# Substitutions in an antibody Fv against an HTH hxlR-type domain-containing protein

The target was an HTH hxlR-type domain-containing protein: MIWEARRQYARMRKWLPAGKEGKVHRPTENGFATAIKMVSGKWKLDIICELGASPRRFGRLRQSIPAISEKMLTQQLRELEADGLVNRKVHPGSPAKVVYSLTESGSTLCAGAEGLCRWGEQFRCSGQPA

The starting Fv, numbered sequentially along each chain, was: VH: QVQLQESGPGLVKPSETLSLTCTVSGFSINNGYWHWVRQAPGKGLEWLGVINPFGVTRYNTPFTSRLTISVDTSKNQFSLKLSSVTAADTAVYYCARSVDYALDHWGQGTLVTVSS VL: EIVLTQSPDFQSVTPKEKVTITCRASQSIEYGLHWYQQKPDQSPKLLIKHVSELESGIPSRFSGSGSGTDFTLTINSLEAEDAATYYCQQSYTQLLTFGQGTKLEIK

In silico complex, binder last:
């Protein structure tokens, strides 16, 4: 997780003036680049916001995000789990039930995403107001 | 150690505005969701609403027209204003924190009495 | 609105007994249920989150179970200090609700 964020940051540094960065790391860009990378998947913010309301089983998540494919939802949940933003819990039973929820880090990120969504409401960034 | 402390007037006249502040110490208000919950004497817990650090709020349905929750991150505080109060608003008011859907830290509570 | 109904409203119990308290939701809340203890003149304290996850510092005699609409808080071998009112709370929706409470007294 951390090594993926560091690798992605290295790729982004290529687009910045090298002379000014060479002596001083850009702490604000490090945090910004990390945040952008963690939510860069097409549906990741939608998933985070939906889980911010409640833990959800896979099928409920898919119903809440109708345009997402099953393959894409699976992939993005795996990436969110690997980044430490989502928990996956298996409840034993017949059949076993898998529930996704936010970690503490995911919850903090969700709060930030809600703020950005509110700012962008006039641009319809999260769909219709509830 | 996270501590939440409610403060404000303990007596409010009918039709006026109840105003409380919750001061958060030992933790940054930027890490969590911040709730108000009240409890009328001898009664159960009633959730009023929540605010995140970016000012996004959600209010319980009966309170949407009277309740305002705000946050001041520079003071590590969040606040409640409840307008047009009546005797039915007499209660102990708690502030509380959540990060993972549960209210894991609570203030000590402050009694607010609505009386003429 | 999701209504949580606790049972019983009141129970007088002897130390060392096993106590169960139920919480029923008016619709499925999957695993979005939490339990609180409130002793007289004190603030509520979180005991269990997400049905069965015991909070740090809570004695292991407390446990939770259930899913969907039916949930149970269990106290194995009740202690005198467990005399309190217990509340369930759901976080499944954006509008949090509490059960009406269950008061436990020691005989």
């Amino acid at each position: 997780m951390i090594w993926e964020a560091r690798r992605q940051y290295a790729r982004m540094r290529k687009w910045l003036p090298a002379g000014k960065e060479g002596k001083v790391h850009r702490p604000t860009e490090n945090g910004f680049a990390t945040a952008i990378k963690m939510v860069s998947g097409k549906w990741k913010l939608d998933i985070i916001c939906e889980l911010g309301a409640s833990p959800r089983r896979f099928g409920r998540l898919r119903q809440s995000i109708p345009a997402i494919s099953e393959k894409m939802l699976t992939q993005q949940l795996r990436e969110l789990e690997a980044d430490g933003l989502v928990n996956r819990k298996v409840h034993p039973g017949s059949p076993a039930k898998v529930v996704y929820s936010l970690t503490e880090s995911g919850s903090t990120l969700c709060a930030g995403a809600e703020g950005l969504c509110r700012w962008g409401e006039q641009f319809r960034c999260s769909g219709q107001p509830a | 150690q996270v501590q939440l402390q409610e403060s404000g007037p303990g007596l409010v006249k009918p039709s006026e505005t109840l105003s409380l502040t919750c001061t958060v110490s030992g933790f940054s208000i930027n890490n969590g969701y911040w709730h108000w919950v009240r409890q009328a004497p001898g009664k159960g817990l009633e959730w009023l609403g929540v605010i995140n650090p970016f000012g996004v709020t959600r209010y319980n349905t009966p309170f949407t027209s009277r309740l305002t929750i705000s946050v001041d991150t520079s003071k590590n505080q969040f606040s409640l204003k409840l307008s047009s109060v009546t005797a039915a608003d007499t209660a102990v008011y708690y502030c509380a924190r959540s990060v993972d859907y549960a209210l894991d830290h609570w203030g000590q509570g402050t009694l607010v009495t609505v009386s003429s | 609105e999701i209504v949580l109904t606790q049972s019983p409203d009141f129970q007088s119990v002897t130390p060392k007994e096993k106590v169960t308290i139920t919480c029923r939701a008016s619709q499925s809340i999957e695993y979005g249920l939490h339990w609180y203890q409130q002793k007289p003149d004190q603030s509520p304290k979180l005991l269990i989150k997400h049905v069965s996850e015991l909070e740090s510092g809570i004695p292991s005699r407390f446990s939770g179970s259930g899913s969907g609409t039916d949930f149970t808080l269990t106290i194995n071998s009740l202690e005198a200090e467990d005399a309190a009112t217990y509340y369930c709370q759901q976080s499944y929706t954006q509008l949090l609700t509490f059960g009406q409470g269950t008061k436990l007294e020691i005989k």

Structures and binding effects alike were evaluated in silico rather than measured.

## Step 1: light Q94->R

In short, light Q94->R was predicted to improve binding, and the variant became the reference. In CDR-L3, the glutamine had rested against target A53. The arginine lay against target G52 and A53, hydrogen-bonded to the backbone of C49 and formed a salt bridge with E114. Its length and positive charge probably let it engage partners that glutamine could not.

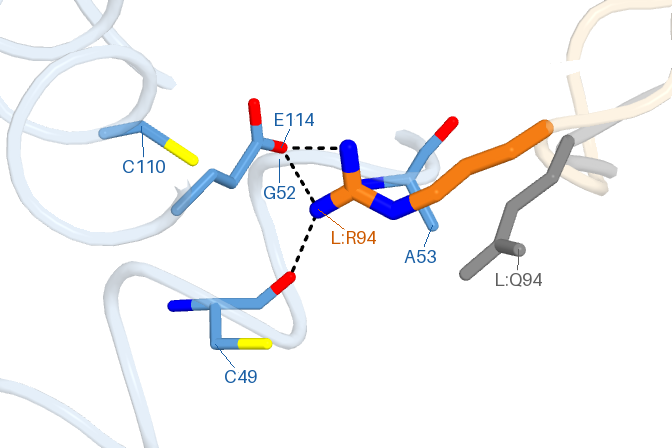
Light Q94->R is shown with the old side chain in gray, the new one in orange, and target C49, G52, A53, C110 and E114 in blue. Throughout, dashed lines are the polar contacts of just the one model drawn; only those that persist from model to model count as bonds in the text.

## Step 2: light S91->L

Light S91->L gave essentially no change in predicted binding and was not kept. Serine and leucine at this CDR-L3 position both merely grazed target A53 and S54. Neighboring light Y92 gained contacts with target S54 and R56, without evident benefit.

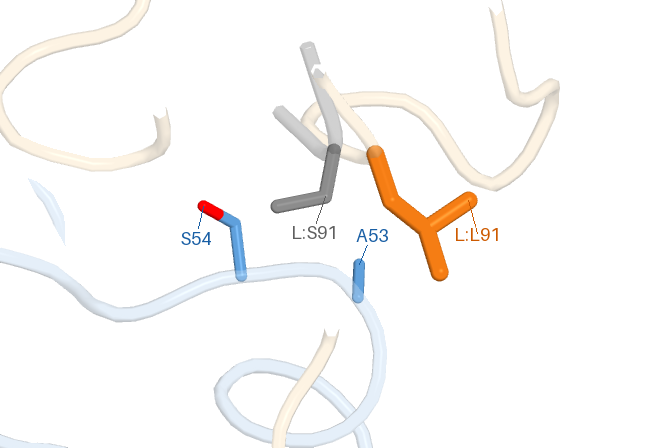
Light S91->L is shown beside target A53 and S54.

## Step 3: heavy S98->R

With heavy S98->R, predicted binding went up sharply, and the substitution joined the reference. The serine in CDR-H3 had made no lasting contact, whereas the arginine hydrogen-bonded to the backbone of target G52. Meanwhile, heavy V99 lost its contacts with target E104 and S107. A long hydrogen-bond donor may have suited the site, but this exchange did not readily explain so large a gain.

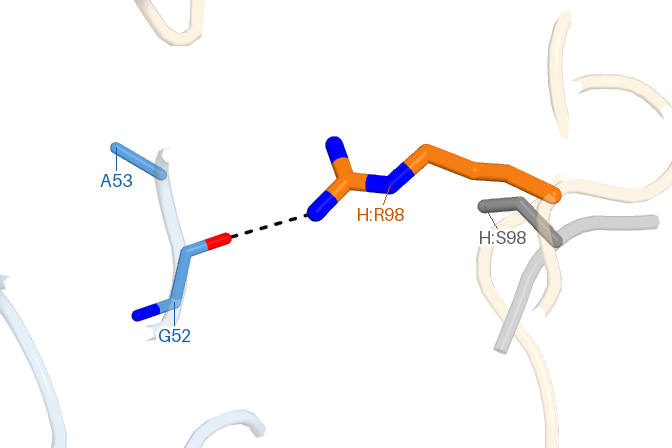
Heavy S98->R is shown with target G52 and A53.

## Step 4: heavy N31->S + heavy N52->L

All told, the heavy N31->S + N52->L variant was predicted to bind more weakly, and it was set aside. In CDR-H1, residue 31 went from brushing target T108 to making a backbone hydrogen bond with it. In CDR-H2, the leucine still touched target A111 but could not reproduce the asparagine's hydrogen bonds to the A111 backbone and E114. Heavy Y33 also lost its bonds to both and engaged target S107. The broken polar network was a plausible cause, although this step could not separate the two substitutions.

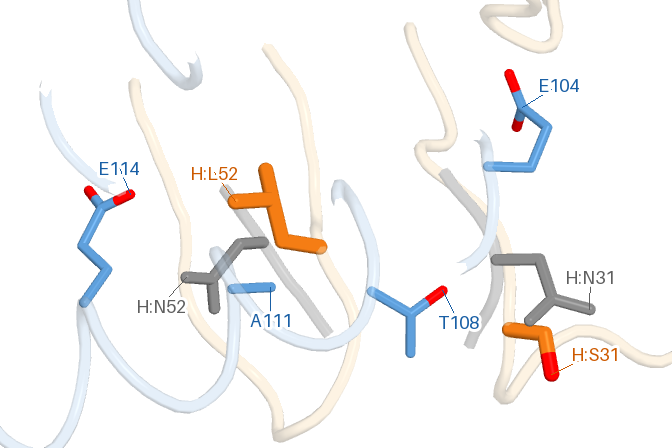
Heavy N31->S + N52->L is shown with target E104, T108, A111 and E114.

## Step 5: heavy N52->Y

As modelled, the heavy N52->Y variant looked like a far worse binder than the reference. The tyrosine lay against target A111 and E114, but the hydrogen bonds from heavy positions 52 and 33 to those residues again disappeared. A new salt bridge between heavy R58 and target E114 did not compensate. The ring was probably too large to place its hydroxyl where the small amide had bonded.

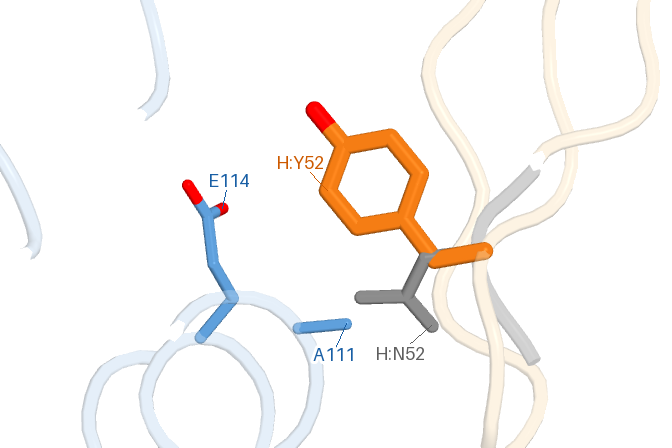
Heavy N52->Y is shown beside target A111 and E114.

## Step 6: heavy F54->Q + light S91->L

The prediction for heavy F54->Q + light S91->L was, in brief, better binding, and both entered the reference. In CDR-H2, the phenylalanine had covered target A111 and G112. The glutamine sat against G115, further along that helix, and its backbone hydrogen-bonded to target R118. Light L91, like the serine, only skimmed target A53 and S54.

Elsewhere, light E30 gained contacts with target R56 and R57, while heavy R98 lost its bond to target G52. Neither substitution could be credited individually, since light S91->L had been neutral alone, but in an earlier background.

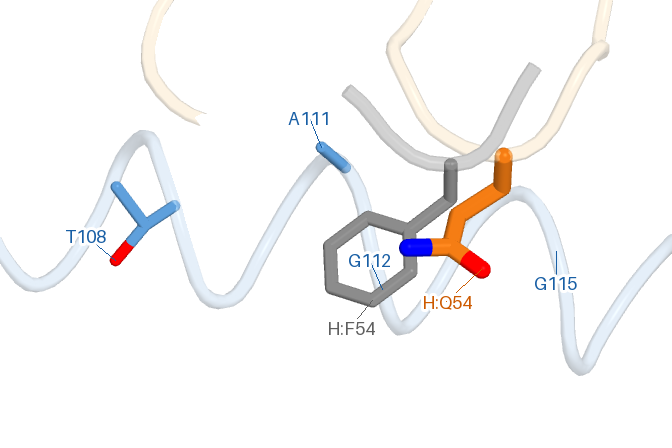
Heavy F54->Q is shown with target T108, A111, G112 and G115.

## Step 7: heavy Q54->F

Heavy Q54->F produced no appreciable change in computed binding, so the reference kept glutamine. Restoring the ring traded the contacts with target G115 and R118 for the earlier ones with A111 and G112. Either arrangement appeared to serve, which argued against attributing the previous gain to glutamine alone.

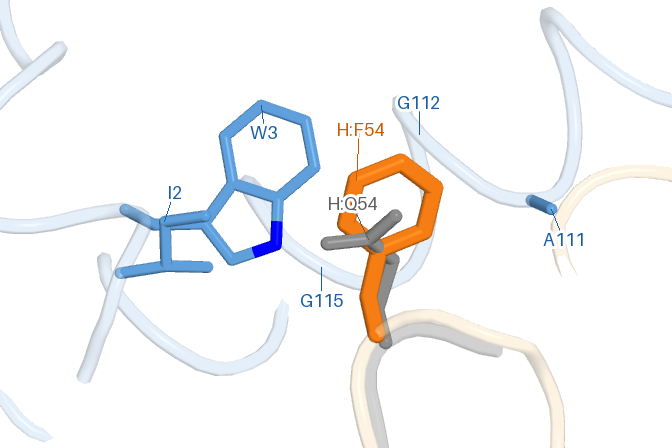
Heavy Q54->F is shown with target I2, W3, A111, G112 and G115.

## Step 8: light E53->D

After light E53->D, predicted binding stayed put, as did the reference. Both acids at this CDR-L2 position formed a salt bridge with K89 on a target strand. The flexible lysine presumably accommodated a partner one methylene shorter.

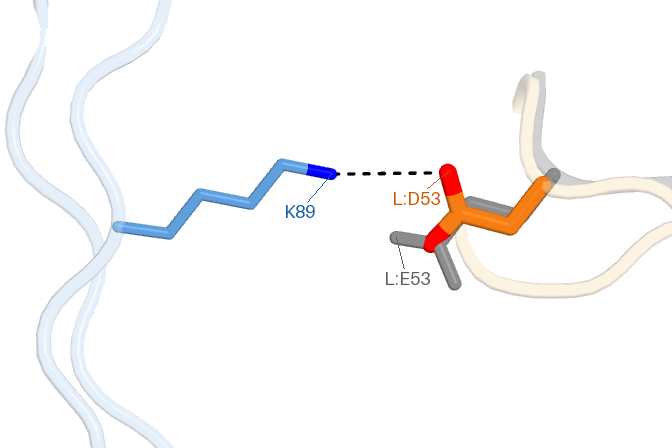
Light E53->D is shown beside target K89.

## Step 9: light L91->I

On balance, the light L91->I variant was expected to bind more weakly, and leucine stayed. Where leucine had hardly met target A53 and S54, isoleucine pressed against P55. However, light E30 lost its packing against target R56 and its bond to the R57 backbone, and light Y92 no longer leaned on target R60. Branching close to the backbone may have disturbed these nearby interactions.

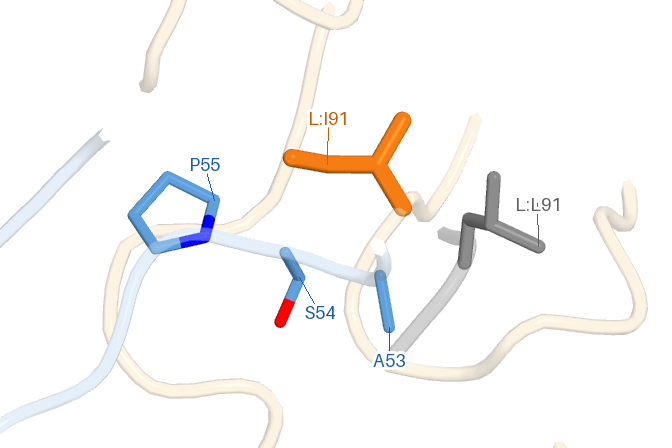
Light L91->I is shown with target A53, S54 and P55.

## Step 10: heavy N31->S

In the predictions, the heavy N31->S variant looked neither better nor worse than the reference, and it was not retained. Both residues made only glancing contact with target T108. This tolerance suggested that heavy N52->L had caused the loss in step 4.

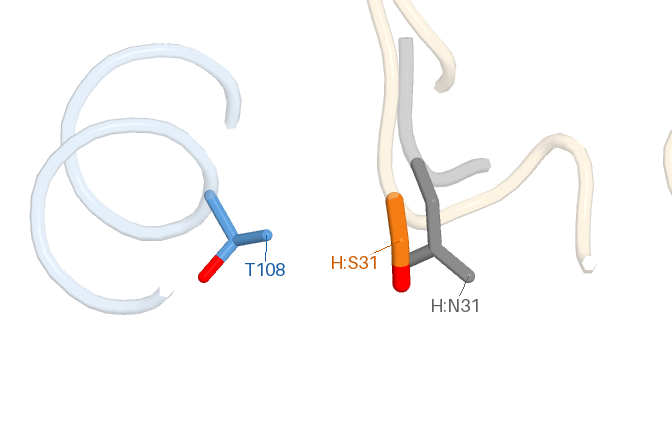
Heavy N31->S is shown beside target T108.

## Step 11: light E30->S

Put briefly, light E30->S was predicted to make binding much worse. The glutamate in CDR-L1 had lain against target R56, R57 and R60 and hydrogen-bonded to the R57 backbone. Serine scarcely reached target R57 and V99. Light Y92 also lost its bonds to target R56 and R60 and engaged S54 instead. The arginine cluster probably favored both the reach and the negative charge of glutamate, which the reference kept.

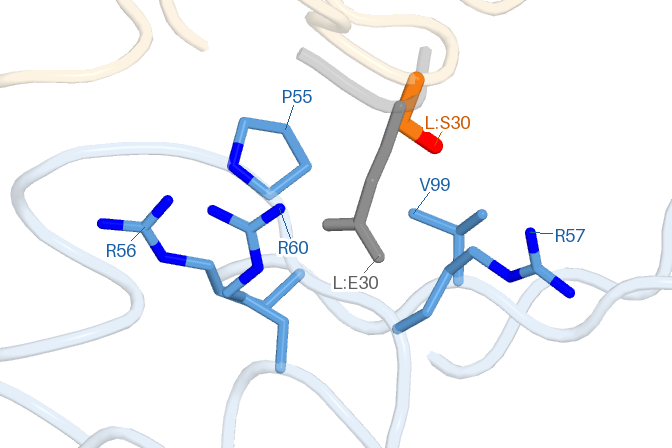
Light E30->S is shown with target P55, R56, R57, R60 and V99.

## Step 12: heavy Y101->F

Heavy Y101->F yielded a far worse predicted binder and was discarded. The tyrosine in CDR-H3 had nestled among target L51, A53, S54, P55 and S101, hydrogen-bonding to the backbones of L51 and L102. The phenylalanine variant could not be placed reliably, so its contacts were unknown. Because only the hydroxyl had been removed, its hydrogen bonding was inferred to anchor the ring.

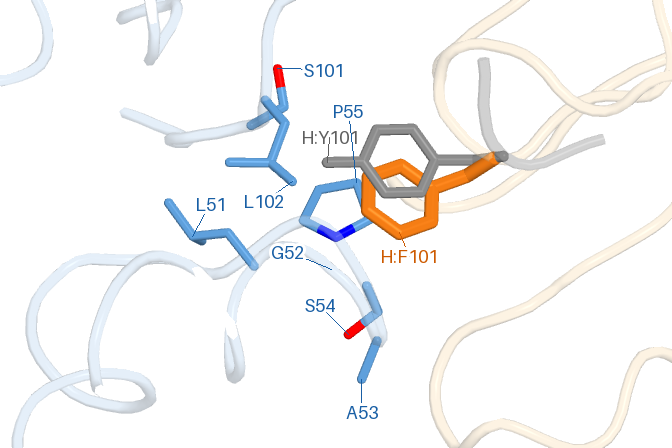
Heavy Y101->F is shown with target L51 through P55, S101 and L102.

## Step 13: heavy N52->D

With heavy N52->D, computed binding went down steeply, and asparagine remained. Aspartate still touched target A111, but it lost the hydrogen bonds and put a negative charge near target E114. Heavy Y33 again lost its bonds to both. Repulsion probably contributed, although uncharged leucine and tyrosine had disrupted the same network. What all three lacked was the side-chain amide.

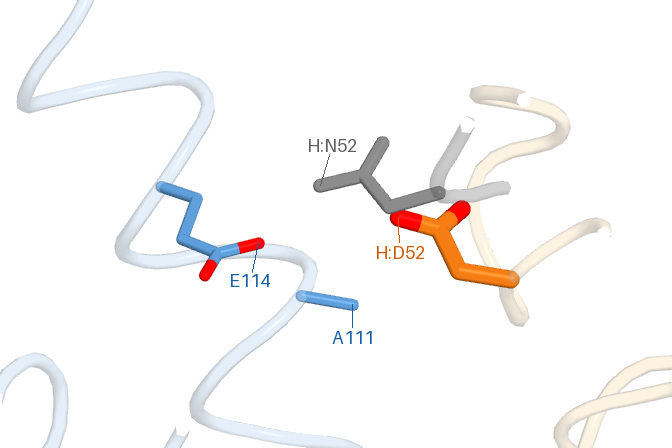
Heavy N52->D is shown beside target A111 and E114.

## Step 14: heavy G55->S

Overall, the heavy G55->S variant was predicted to bind about as well as the reference, which kept glycine. This CDR-H2 position hydrogen-bonded to target R118 through its backbone in both cases, which likely explained why a small side chain mattered little.

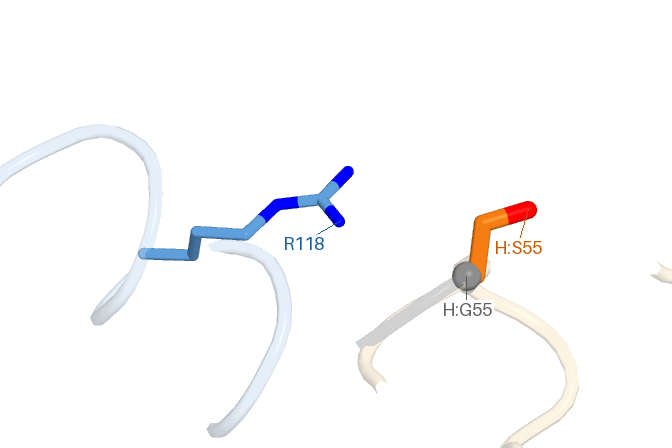
Heavy G55->S is shown beside target R118.

## Step 15: heavy V56->Q

The modelled heavy V56->Q variant looked like a much poorer binder than the reference and was dropped. Both side chains at this CDR-H2 position lay against target E114 and R118. With glutamine, however, heavy G55 lost its bond to target R118, and light Y92 lost its packing against target R60. The compact valine may have held its loop in place, though the position's own contacts did not explain the loss.

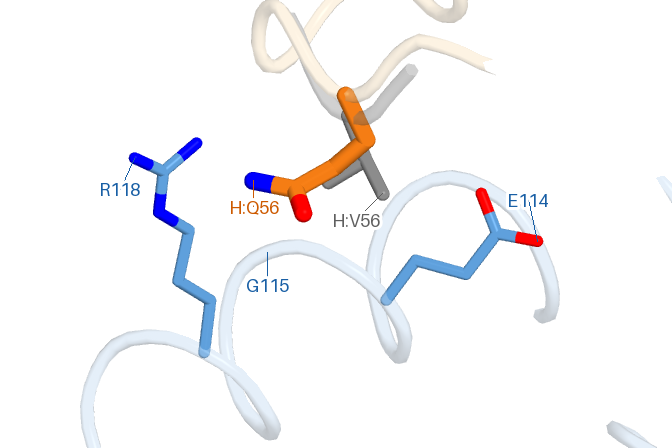
Heavy V56->Q is shown with target E114, G115 and R118.

## Heavy F54->Q + heavy S98->R + light S91->L + light Q94->R

The best design of the series was the reference from step 6, predicted to bind far better than the starting Fv: VH: QVQLQESGPGLVKPSETLSLTCTVSGFSINNGYWHWVRQAPGKGLEWLGVINPQGVTRYNTPFTSRLTISVDTSKNQFSLKLSSVTAADTAVYYCARRVDYALDHWGQGTLVTVSS VL: EIVLTQSPDFQSVTPKEKVTITCRASQSIEYGLHWYQQKPDQSPKLLIKHVSELESGIPSRFSGSGSGTDFTLTINSLEAEDAATYYCQQLYTRLLTFGQGTKLEIK

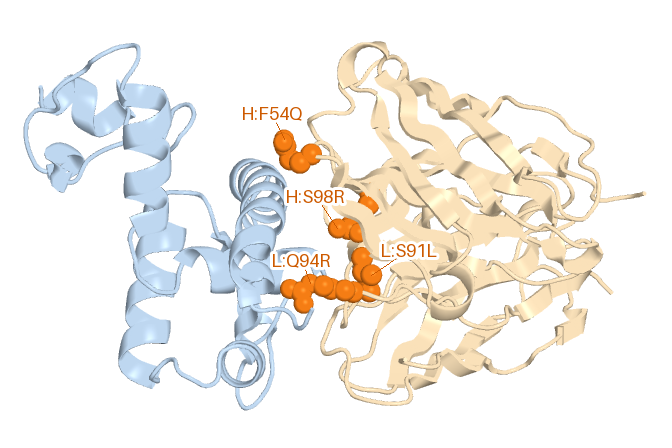
The final complex is shown with the target in pale blue, the binder in pale orange and the side chains that differ from the start as orange spheres.

## What the predictions favored

Along the target helix bearing A111, E114 and R118, the predictions favored a small amide at heavy 52, hydrogen-bonding alongside heavy Y33, and a compact valine at heavy 56. The backbones of target L51 and L102 called for tyrosine at heavy 101. The target's R56, R57 and R60 cluster was matched by glutamate at light 30, with light Y92 nearby. Arginine was preferred at light 94 and heavy 98, although in the final complex the former kept only its bond to target C49 and the latter showed no steady contact.

There was latitude for asparagine or serine at heavy 31, phenylalanine or glutamine at heavy 54, glycine or serine at heavy 55, and either acid at light 53. The predictions disfavored an acidic or bulky residue at heavy 52, glutamine at heavy 56, isoleucine at light 91, a short neutral side chain at light 30, and removal of the hydroxyl at heavy 101.